The target is a Prp3 C-terminal domain-containing small nuclear ribonucleoprotein from Spiruromorpha.

Target sequence: MIFLTWEFQNFVDDEVVVSKVSKQPSDENDVKYARFWIYSHHIYDKIKRKIIDDTANALHLNGFFCSGKPGVIIVEGLRKDCDRFWEQIRTLTWKRITLRHNEEYADSSFLRLGKFREIHFSRVEYLSELKKELVKADLEYGFTLLLNL

Starting minibinder: SLSRAERMLIQLNAAIGILNALMEEEEEEEGNEEEEEEEEEEELAGMTAEELDDYVDRLMEEYQRLLRAQ

Here is the predicted structure of the unmutated complex.
């Protein structure tokens, strides 16, 4: 009978059951915070911009994005929420979108950005304004990471 | 005296600015009475949005290569 196989799996190998209590990770709560650095070839579409904003705010993430070429999205908050944001956003139709860098922290004191919003940079100094915004947040190193410099 | 990388960045920003303005106009429908008086913009005036997008891609790649070589 095939159903005995299912019961066998649940009763797998009781001899290693207590091998080390090594499988007792539950008390090691490892709540992490993160900052994700996302680069897109471009972001122009109004629907995508709304989805980015709504998704980040529904997940209570901090950060910002700028629409244009290149498109840039920076989110920070709980690592699990950053992961969920990325998994949702990457399913949209993009010419190219990349998670260029991610950072992980033990607590929220390392977060640098406020409530997630779209920032509209000057057309004339788009990249320079992006860098300036990062400098204000003490995140200048991220400019290199985003542009793959 | 500007470095080669700084000159490239200026050129890149200018091209990006024109492209982004072009793409955003499709969303708002502004009347266009502009003149082609700016010298740098005149170099790009004959480009379609697709051609300009490709041009920006090439400038970005070259800029990145220049900075990595330092």
């Amino acid at each position: 009978m095939i159903f005995l196989t299912w019961e066998f799996q649940n009763f797998v190998d009781d001899e290693v059951v207590v091998s080390k209590v090594s499988k007792q990770p539950s008390d090691e709560n490892d709540v992490k915070y993160a900052r994700f650095w996302i680069y897109s070839h471009h972001i122009y579409d109004k629907i995508k911009r709304k989805i980015i904003d709504d998704t980040a705010n529904a997940l209570h993430l901090n950060g910002f994005f700028c629409s244009g070429k290149p498109g840039v999205i920076i989110v920070e908050g709980l690592r699990k929420d950053c992961d969920r944001f990325w998994e949702q956003i990457r399913t949209l139709t993009w010419k190219r979108i990349t998670l260029r860098h991610n950072e992980e922290y033990a607590d929220s004191s390392f977060l640098r950005l406020g409530k997630f919003r779209e920032i509209h940079f000057s057309r004339v100094e788009y990249l320079s304004e992006l860098k300036k915004e990062l400098v204000k947040a003490d995140l200048e190193y991220g400019f290199t990471l985003l542009l793959n410099l | 005296s500007l470095s080669r990388a700084e000159r490239m960045l200026i050129q890149l920003n200018a091209a990006i600015g024109i492209l982004n303005a072009l793409m955003e106009e499709e969303e708002e429908e502004e009347g266009n009475e502009e003149e082609e008086e700016e010298e740098e913009e005149e170099e790009l005036a004959g480009m379609t949005a697709e051609e300009l997008d490709d041009y920006v891609d090439r400038l970005m790649e070259e800029y990145q290569r220049l900075l990595r070589a330092q």

All structures and binding outcomes here are computed rather than measured, so experiments could tell a different story.

The first mutant changes the binder's valine 56 to threonine, and it underperforms the starting design in silico. This position is in the second helix, and the mutation keeps the branched shape while replacing a methyl group with a hydroxyl. Neither version can be placed reliably on the target, so there are no contacts to explain the drop. The starting design remains the parent, the best design so far and the one that receives the next mutation.

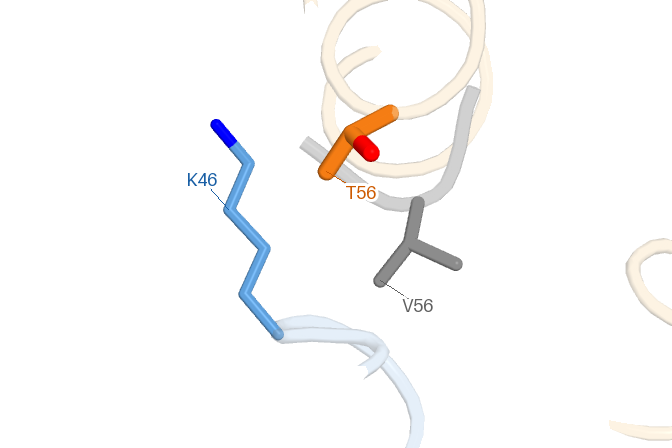
Valine 56 to threonine, with the old binder laid onto the new pose, the old side chain in gray, the new one in orange and target Lys46 in blue. Only one of the repeated predictions is pictured each time, with dashes for its possible hydrogen bonds; only those that persist from model to model count as bonds in the text.

Changing asparagine 13 to leucine, in the binder's first helix, is predicted to destabilize the complex. A polar amide gives way to a hydrocarbon of similar size that generally suits helices better. The binding geometry is uncertain both before and after, however, which leaves the cause open. Asn13 stays.

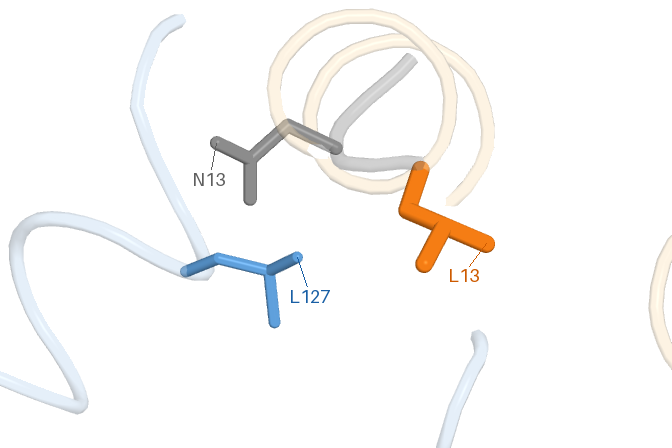
Asparagine 13 to leucine beside target Leu127, with the old binder superimposed on the new pose.

Methionine 23 to glycine, further along the same helix, also underperforms in silico. Again there is no trustworthy pose to inspect. Glycine removes a hydrophobic side chain and tends to loosen helices, and either effect could contribute, but that is an inference from general chemistry. The parent keeps Met23.

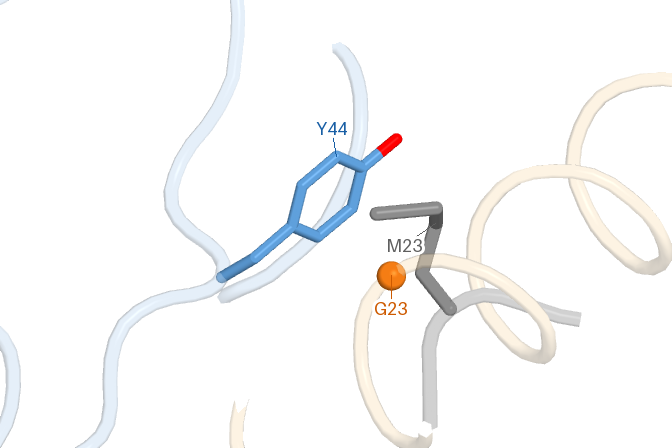
Methionine 23 to glycine, shown with target Tyr44.

The next mutation, glutamate 27 to glutamine, is predicted to stabilize the complex. Where the parent has no well-defined placement, this mutant has one, with Gln27 in the first helix resting against target Tyr44 and Lys46 and hydrogen bonding to the Lys46 backbone. The two side chains are almost the same shape, but glutamine is neutral and can donate hydrogen bonds as well as accept them. It may therefore be easier to settle beside an aromatic ring and a stretch of backbone. This mutant becomes the parent.

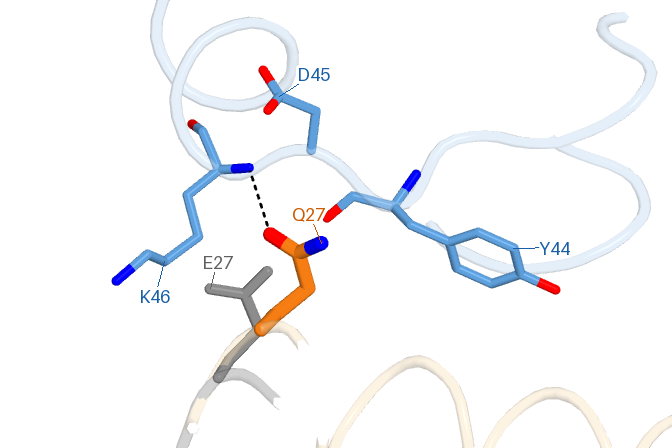
Glutamate 27 to glutamine, with target Tyr44, Asp45 and Lys46.

A double mutant, alanine 21 to methionine with glutamate 30 to glutamine, underperforms the new parent in silico. In the parent's first helix, Ala21 sits against target Arg123, while Glu30 makes no consistent contact. With both mutations, the binding mode becomes uncertain again. Methionine might be awkward beside the arginine, but its effect cannot be separated from the loss of charge at position 30. Neither mutation is kept.

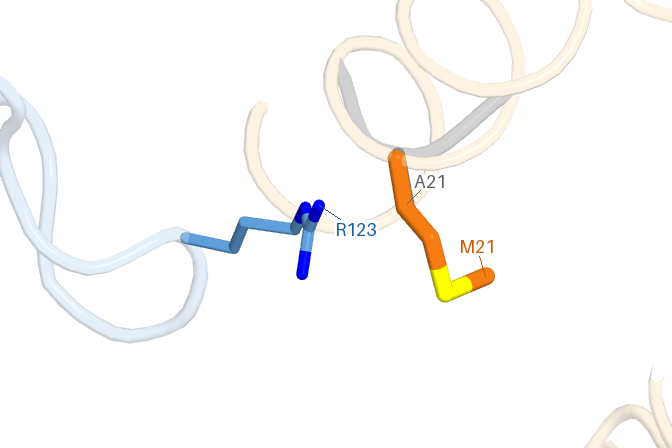
Alanine 21 to methionine, next to target Arg123.

With asparagine 13 changed to glutamine, the binder outperforms the parent in silico by a wide margin. Asn13 already hydrogen bonds to target Ser128 and to the backbone of Leu127. Gln13 keeps these bonds, adds others to the backbone of target Tyr126 and Ser128, and lies against Glu125 and Leu127. The extra methylene seems to carry the amide far enough to engage this segment more fully, just where a target loop turns into a helix. Backbone groups at the start of a helix often lack partners, which would make an amide a good fit. Gln13 joins Gln27 in the parent.

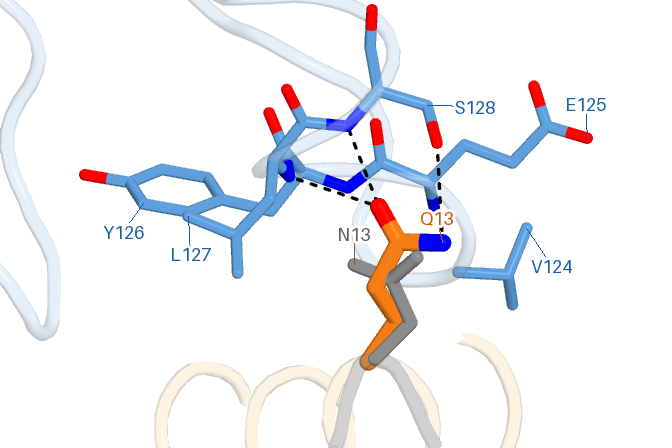
Asparagine 13 to glutamine, with the target segment from Val124 to Ser128.

Glycine 17 to alanine leaves the predicted stability of the complex about the same. Gly17, in the binder's first helix, only grazes target Arg123, and the added methyl group makes fuller contact with it. There appears to be room for a small side chain, but neither that contact nor alanine's preference for helices brings a clear gain. Gly17 is retained.

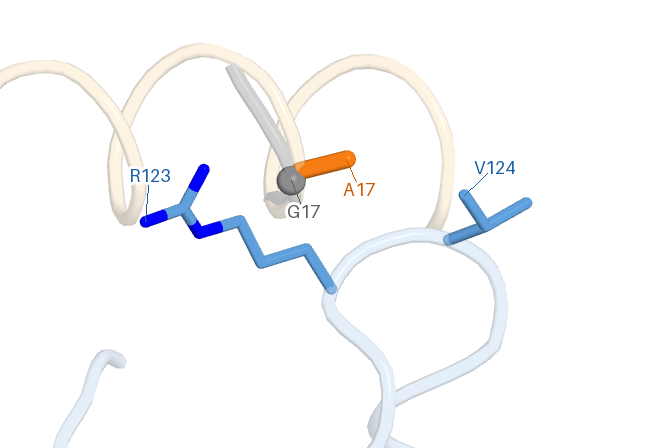
Glycine 17 to alanine, near target Arg123 and Val124.

Mutating alanine 45 to arginine, in a loop of the binder, is predicted to destabilize the complex. Neither residue has any lasting contact with the target, so the interface does not explain the result. The mutation is dropped.

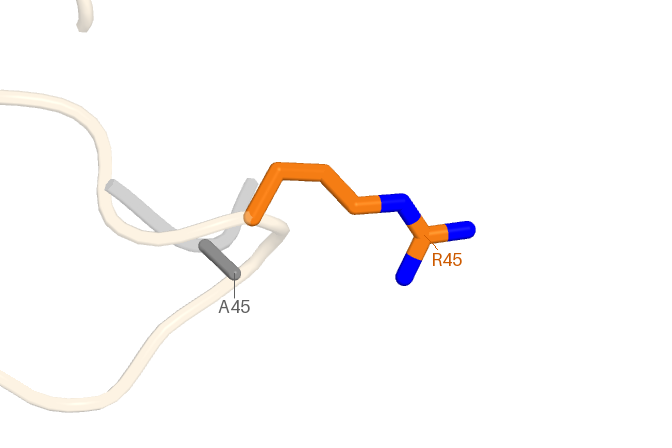
Alanine 45 to arginine, with no target residue close enough to be drawn.

Glutamine 13 to phenylalanine, combined with methionine 23 to tryptophan, underperforms badly in silico. Phe13 touches target Leu127 and Phe143, but its ring cannot reproduce the hydrogen bonds of Gln13. Trp23 leans on target Tyr44, as Met23 does. Elsewhere, binder Ile16 gains contact with target Pro70, while binder Leu9 and Leu12 come off target Leu127 and binder Asn20 loses its hydrogen bond to Tyr44. The bulky rings may shift the whole helix. Losing the Gln13 network is a likely part of the damage, though this pair cannot show how much each mutation costs. Both are discarded.

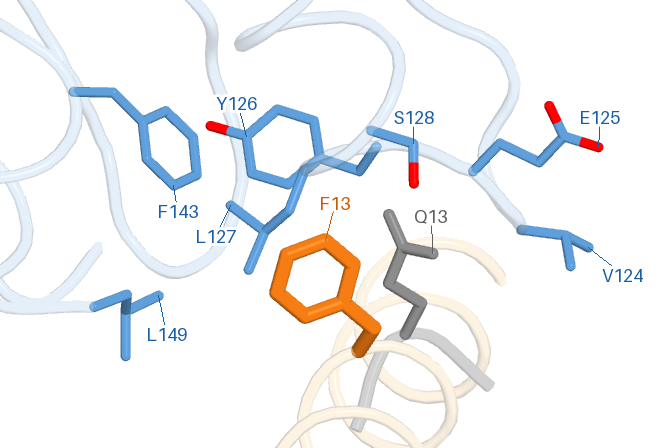
Glutamine 13 to phenylalanine, with target Val124 through Ser128, Phe143 and Leu149.

On its own, glutamine 13 to glycine is predicted to destabilize the complex severely. Removing the side chain takes away the group that engages target Glu125 through Ser128, and the binder no longer has a dependable pose. Glycine may also weaken the helix, but together with the large gain over asparagine, this points to Gln13 as an anchor. It stays in the parent.

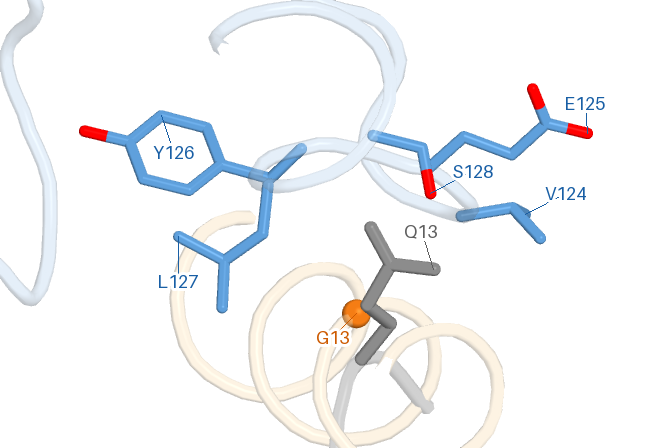
Glutamine 13 to glycine, alongside target Val124 through Ser128.

Another double mutant pairs methionine 23 to leucine with glutamine 27 to tyrosine, and it underperforms in silico. Leu23 still meets target Tyr44. Tyr27 lies against target Tyr44 and Asp45, but lacks the contact and backbone hydrogen bond that Gln27 makes with Lys46. Binder Glu24 picks up contact with Tyr44, while binder Tyr63 and Arg68 lose their packing against target Leu149 and Asn148, respectively. More contact around Tyr44 apparently fails to make up for these losses, although neither mutation can be blamed alone. The parent is unchanged.

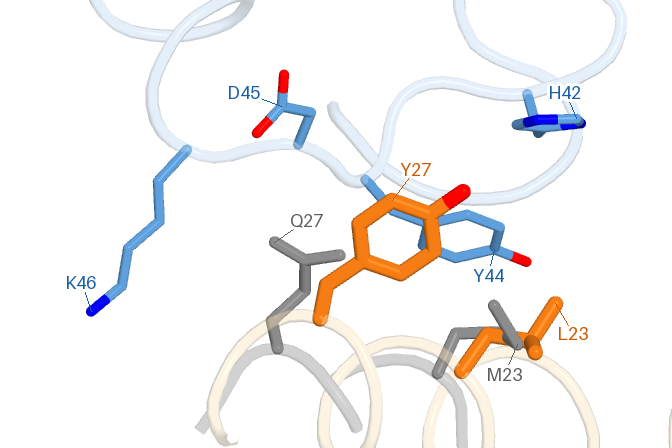
Glutamine 27 to tyrosine and methionine 23 to leucine, with target His42, Tyr44, Asp45 and Lys46.

In the second helix, aspartate 53 to methionine is predicted to destabilize the complex greatly. Binder Asp53 sits against target Lys69, forms a salt bridge with it and also hydrogen bonds to it through its own backbone. Methionine has no negative charge to offer the lysine, and the mutant cannot be positioned with any certainty. That suggests the charge pair helps hold the second helix on the target. Asp53 is kept.

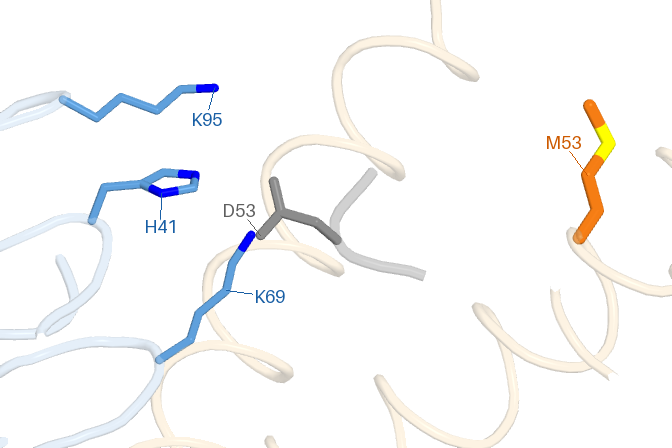
Aspartate 53 to methionine, with the mutant laid onto the parent's pose beside target His41, Lys69 and Lys95.

Alanine 21 to aspartate performs about level with the parent in silico. Asp21 keeps the contact with target Arg123 and adds a salt bridge to it, and binder Glu24 forms another with target Arg49. Exposed salt bridges often yield little because the separate charges are already well hydrated, and aspartate is a poorer helix former than alanine. These costs may cancel the attraction. The mutation is not carried forward.

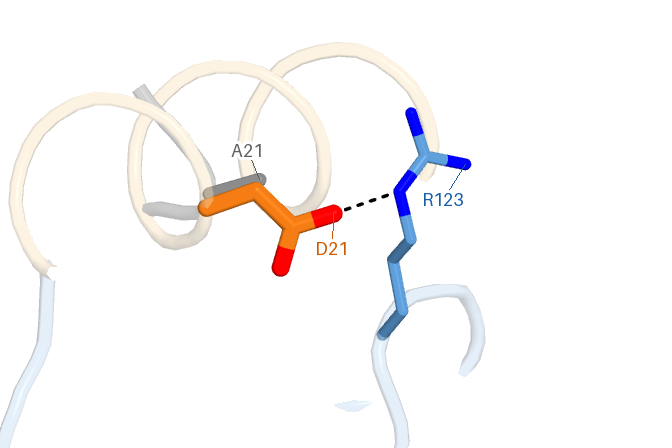
Alanine 21 to aspartate, shown with target Arg123.

When methionine 23 is changed to isoleucine, the mutant heavily underperforms in silico. Ile23 still touches target Tyr44, so the visible losses lie elsewhere. Binder Gln27, a helical turn away, loses both its contact with Tyr44 and its hydrogen bond to the target's Lys46 backbone, and binder Arg68 no longer rests on target Asn148. Isoleucine branches close to the backbone and may be unable to fit around the tyrosine as flexible methionine does, displacing its neighbor. Met23 stays.

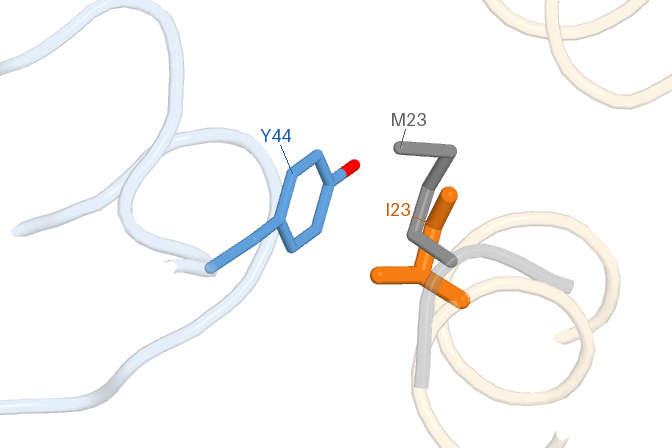
Methionine 23 to isoleucine, beside target Tyr44.

Together, arginine 4 to glutamate and alanine 21 to glutamate are predicted to stabilize the complex. Position 4, early in the first helix, has no persistent target contact with either side chain. Glu21 replaces alanine's simple contact with target Arg123 with a salt bridge, while binder Tyr63 and Arg68 give up packing against target Leu149 and Asn148.

It is tempting to credit the salt bridge, but Asp21 forms one too and brings no clear gain. Glutamate's longer reach and better fit in a helix could make the difference, or the charge reversal at position 4 could help indirectly, since acidic residues suit the start of a helix. Neither mutation is tested alone, so the credit belongs to the pair. Both enter the parent.

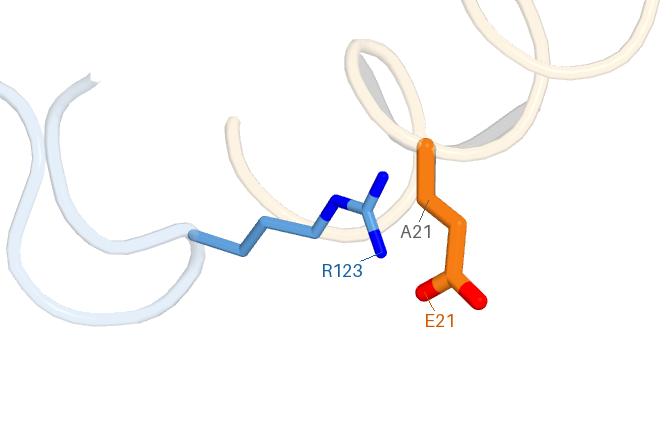
Alanine 21 to glutamate, with target Arg123.

Asparagine 20 to methionine is predicted to destabilize the complex sharply. From the middle of the first helix, Asn20 hydrogen bonds to target Tyr44 and the backbone of Lys69 while nestling against Gly68, thereby linking two target loops. Met20 keeps only the Gly68 contact. Binder Gln27 also loses its grip on target Tyr44 and Lys46, including the backbone hydrogen bond. A short polar side chain here probably helps seat the following turns of the helix, which a longer hydrophobic one fails to do. The parent keeps Asn20.

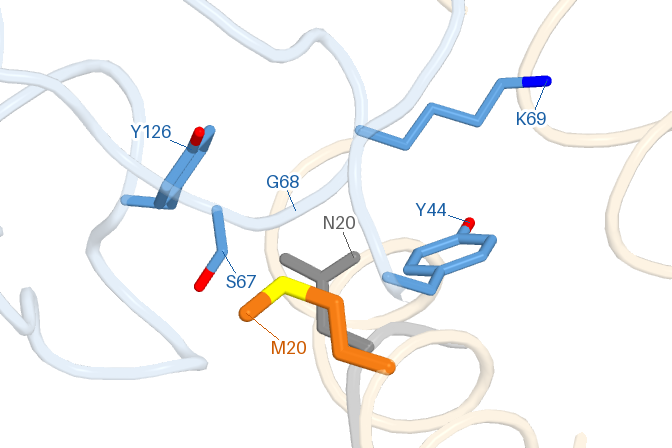
Asparagine 20 to methionine, among target Tyr44, Ser67, Gly68, Lys69 and Tyr126.

Glycine 17 to alanine, now made in the parent carrying Glu4 and Glu21, again makes no appreciable difference in silico. Here the backbone of Gly17 hydrogen bonds to the backbone of target Arg123. Ala17 presses against that residue instead, and binder Gln27 loses contact with target Asp45. The exchange seems roughly even, and Gly17 stays.

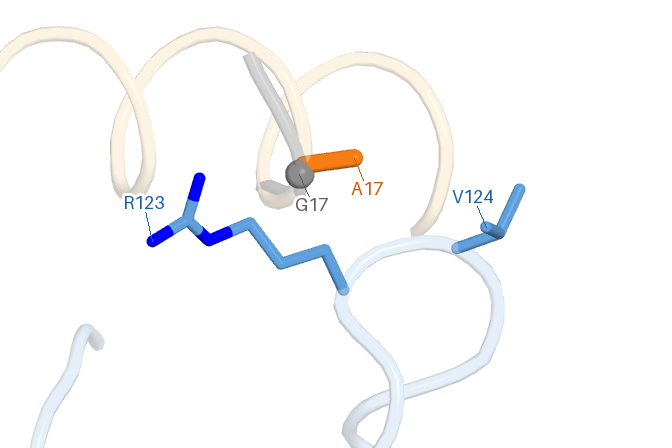
Glycine 17 to alanine, shown with target Arg123 and Val124.

The best design overall carries arginine 4 to glutamate, asparagine 13 to glutamine, alanine 21 to glutamate and glutamate 27 to glutamine. It far outperforms the starting design in silico, and its interface is predicted with confidence.

Final minibinder: SLSEAERMLIQLQAAIGILNELMEEEQEEEGNEEEEEEEEEEELAGMTAEELDDYVDRLMEEYQRLLRAQ

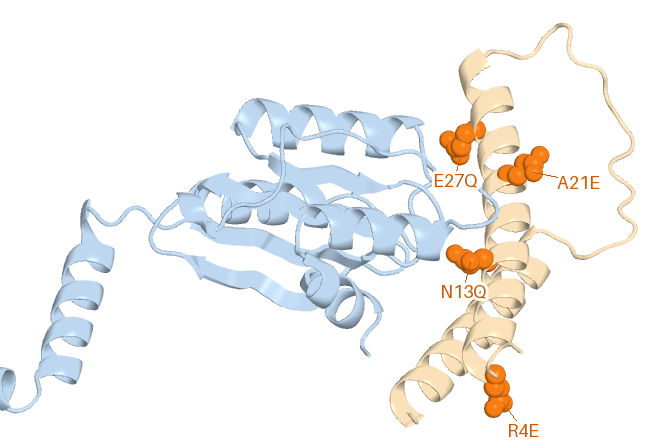
The whole final complex, with the target in pale blue, the binder in pale orange and the side chains that differ from the start as orange spheres.

For this target, the predictions favor a first helix whose amide side chains reach the target's backbone. Binder Gln13 has the strongest support, bonding to target Tyr126 through Ser128 and doing much better than either asparagine or glycine. Binder Asn20 links target Tyr44 with the Lys69 backbone, and a neutral glutamine at binder position 27 engages the target's Lys46 backbone. Between them, position 23 favors flexible methionine against Tyr44. Position 17 accepts glycine or alanine, and glutamate at 21, facing target Arg123, is favored at least in the company of Glu4.

On the second helix, the predictions favor an acidic residue at position 53, where aspartate pairs with target Lys69 and Lys95 in the final model. Binder Asp57 also pairs with Lys69 and hydrogen bonds to target His41. Hydrophobic contacts surround these polar anchors: binder Leu9, Leu12 and Ile16 cover target Leu127, binder Leu19 and Val56 flank target Lys69, binder Met60 meets target Pro70, and binder Leu67 meets target Leu149. Binder Gln64 and Arg68 bond to the backbone of target Leu147 and Asn148. The case for these supporting contacts rests on the modelled structure, as most of the positions are never mutated.

The predictions disfavor replacing the anchoring amides or Asp53 with hydrophobic side chains, putting glycine at 13 or 23, and putting isoleucine at 23. Both double mutants that bring aromatic rings into the first helix also fare worse. An added contact or salt bridge does not by itself ensure a predicted gain, so the better guide is whether a mutation leaves the hydrogen bonds of Gln13, Asn20 and Gln27 intact.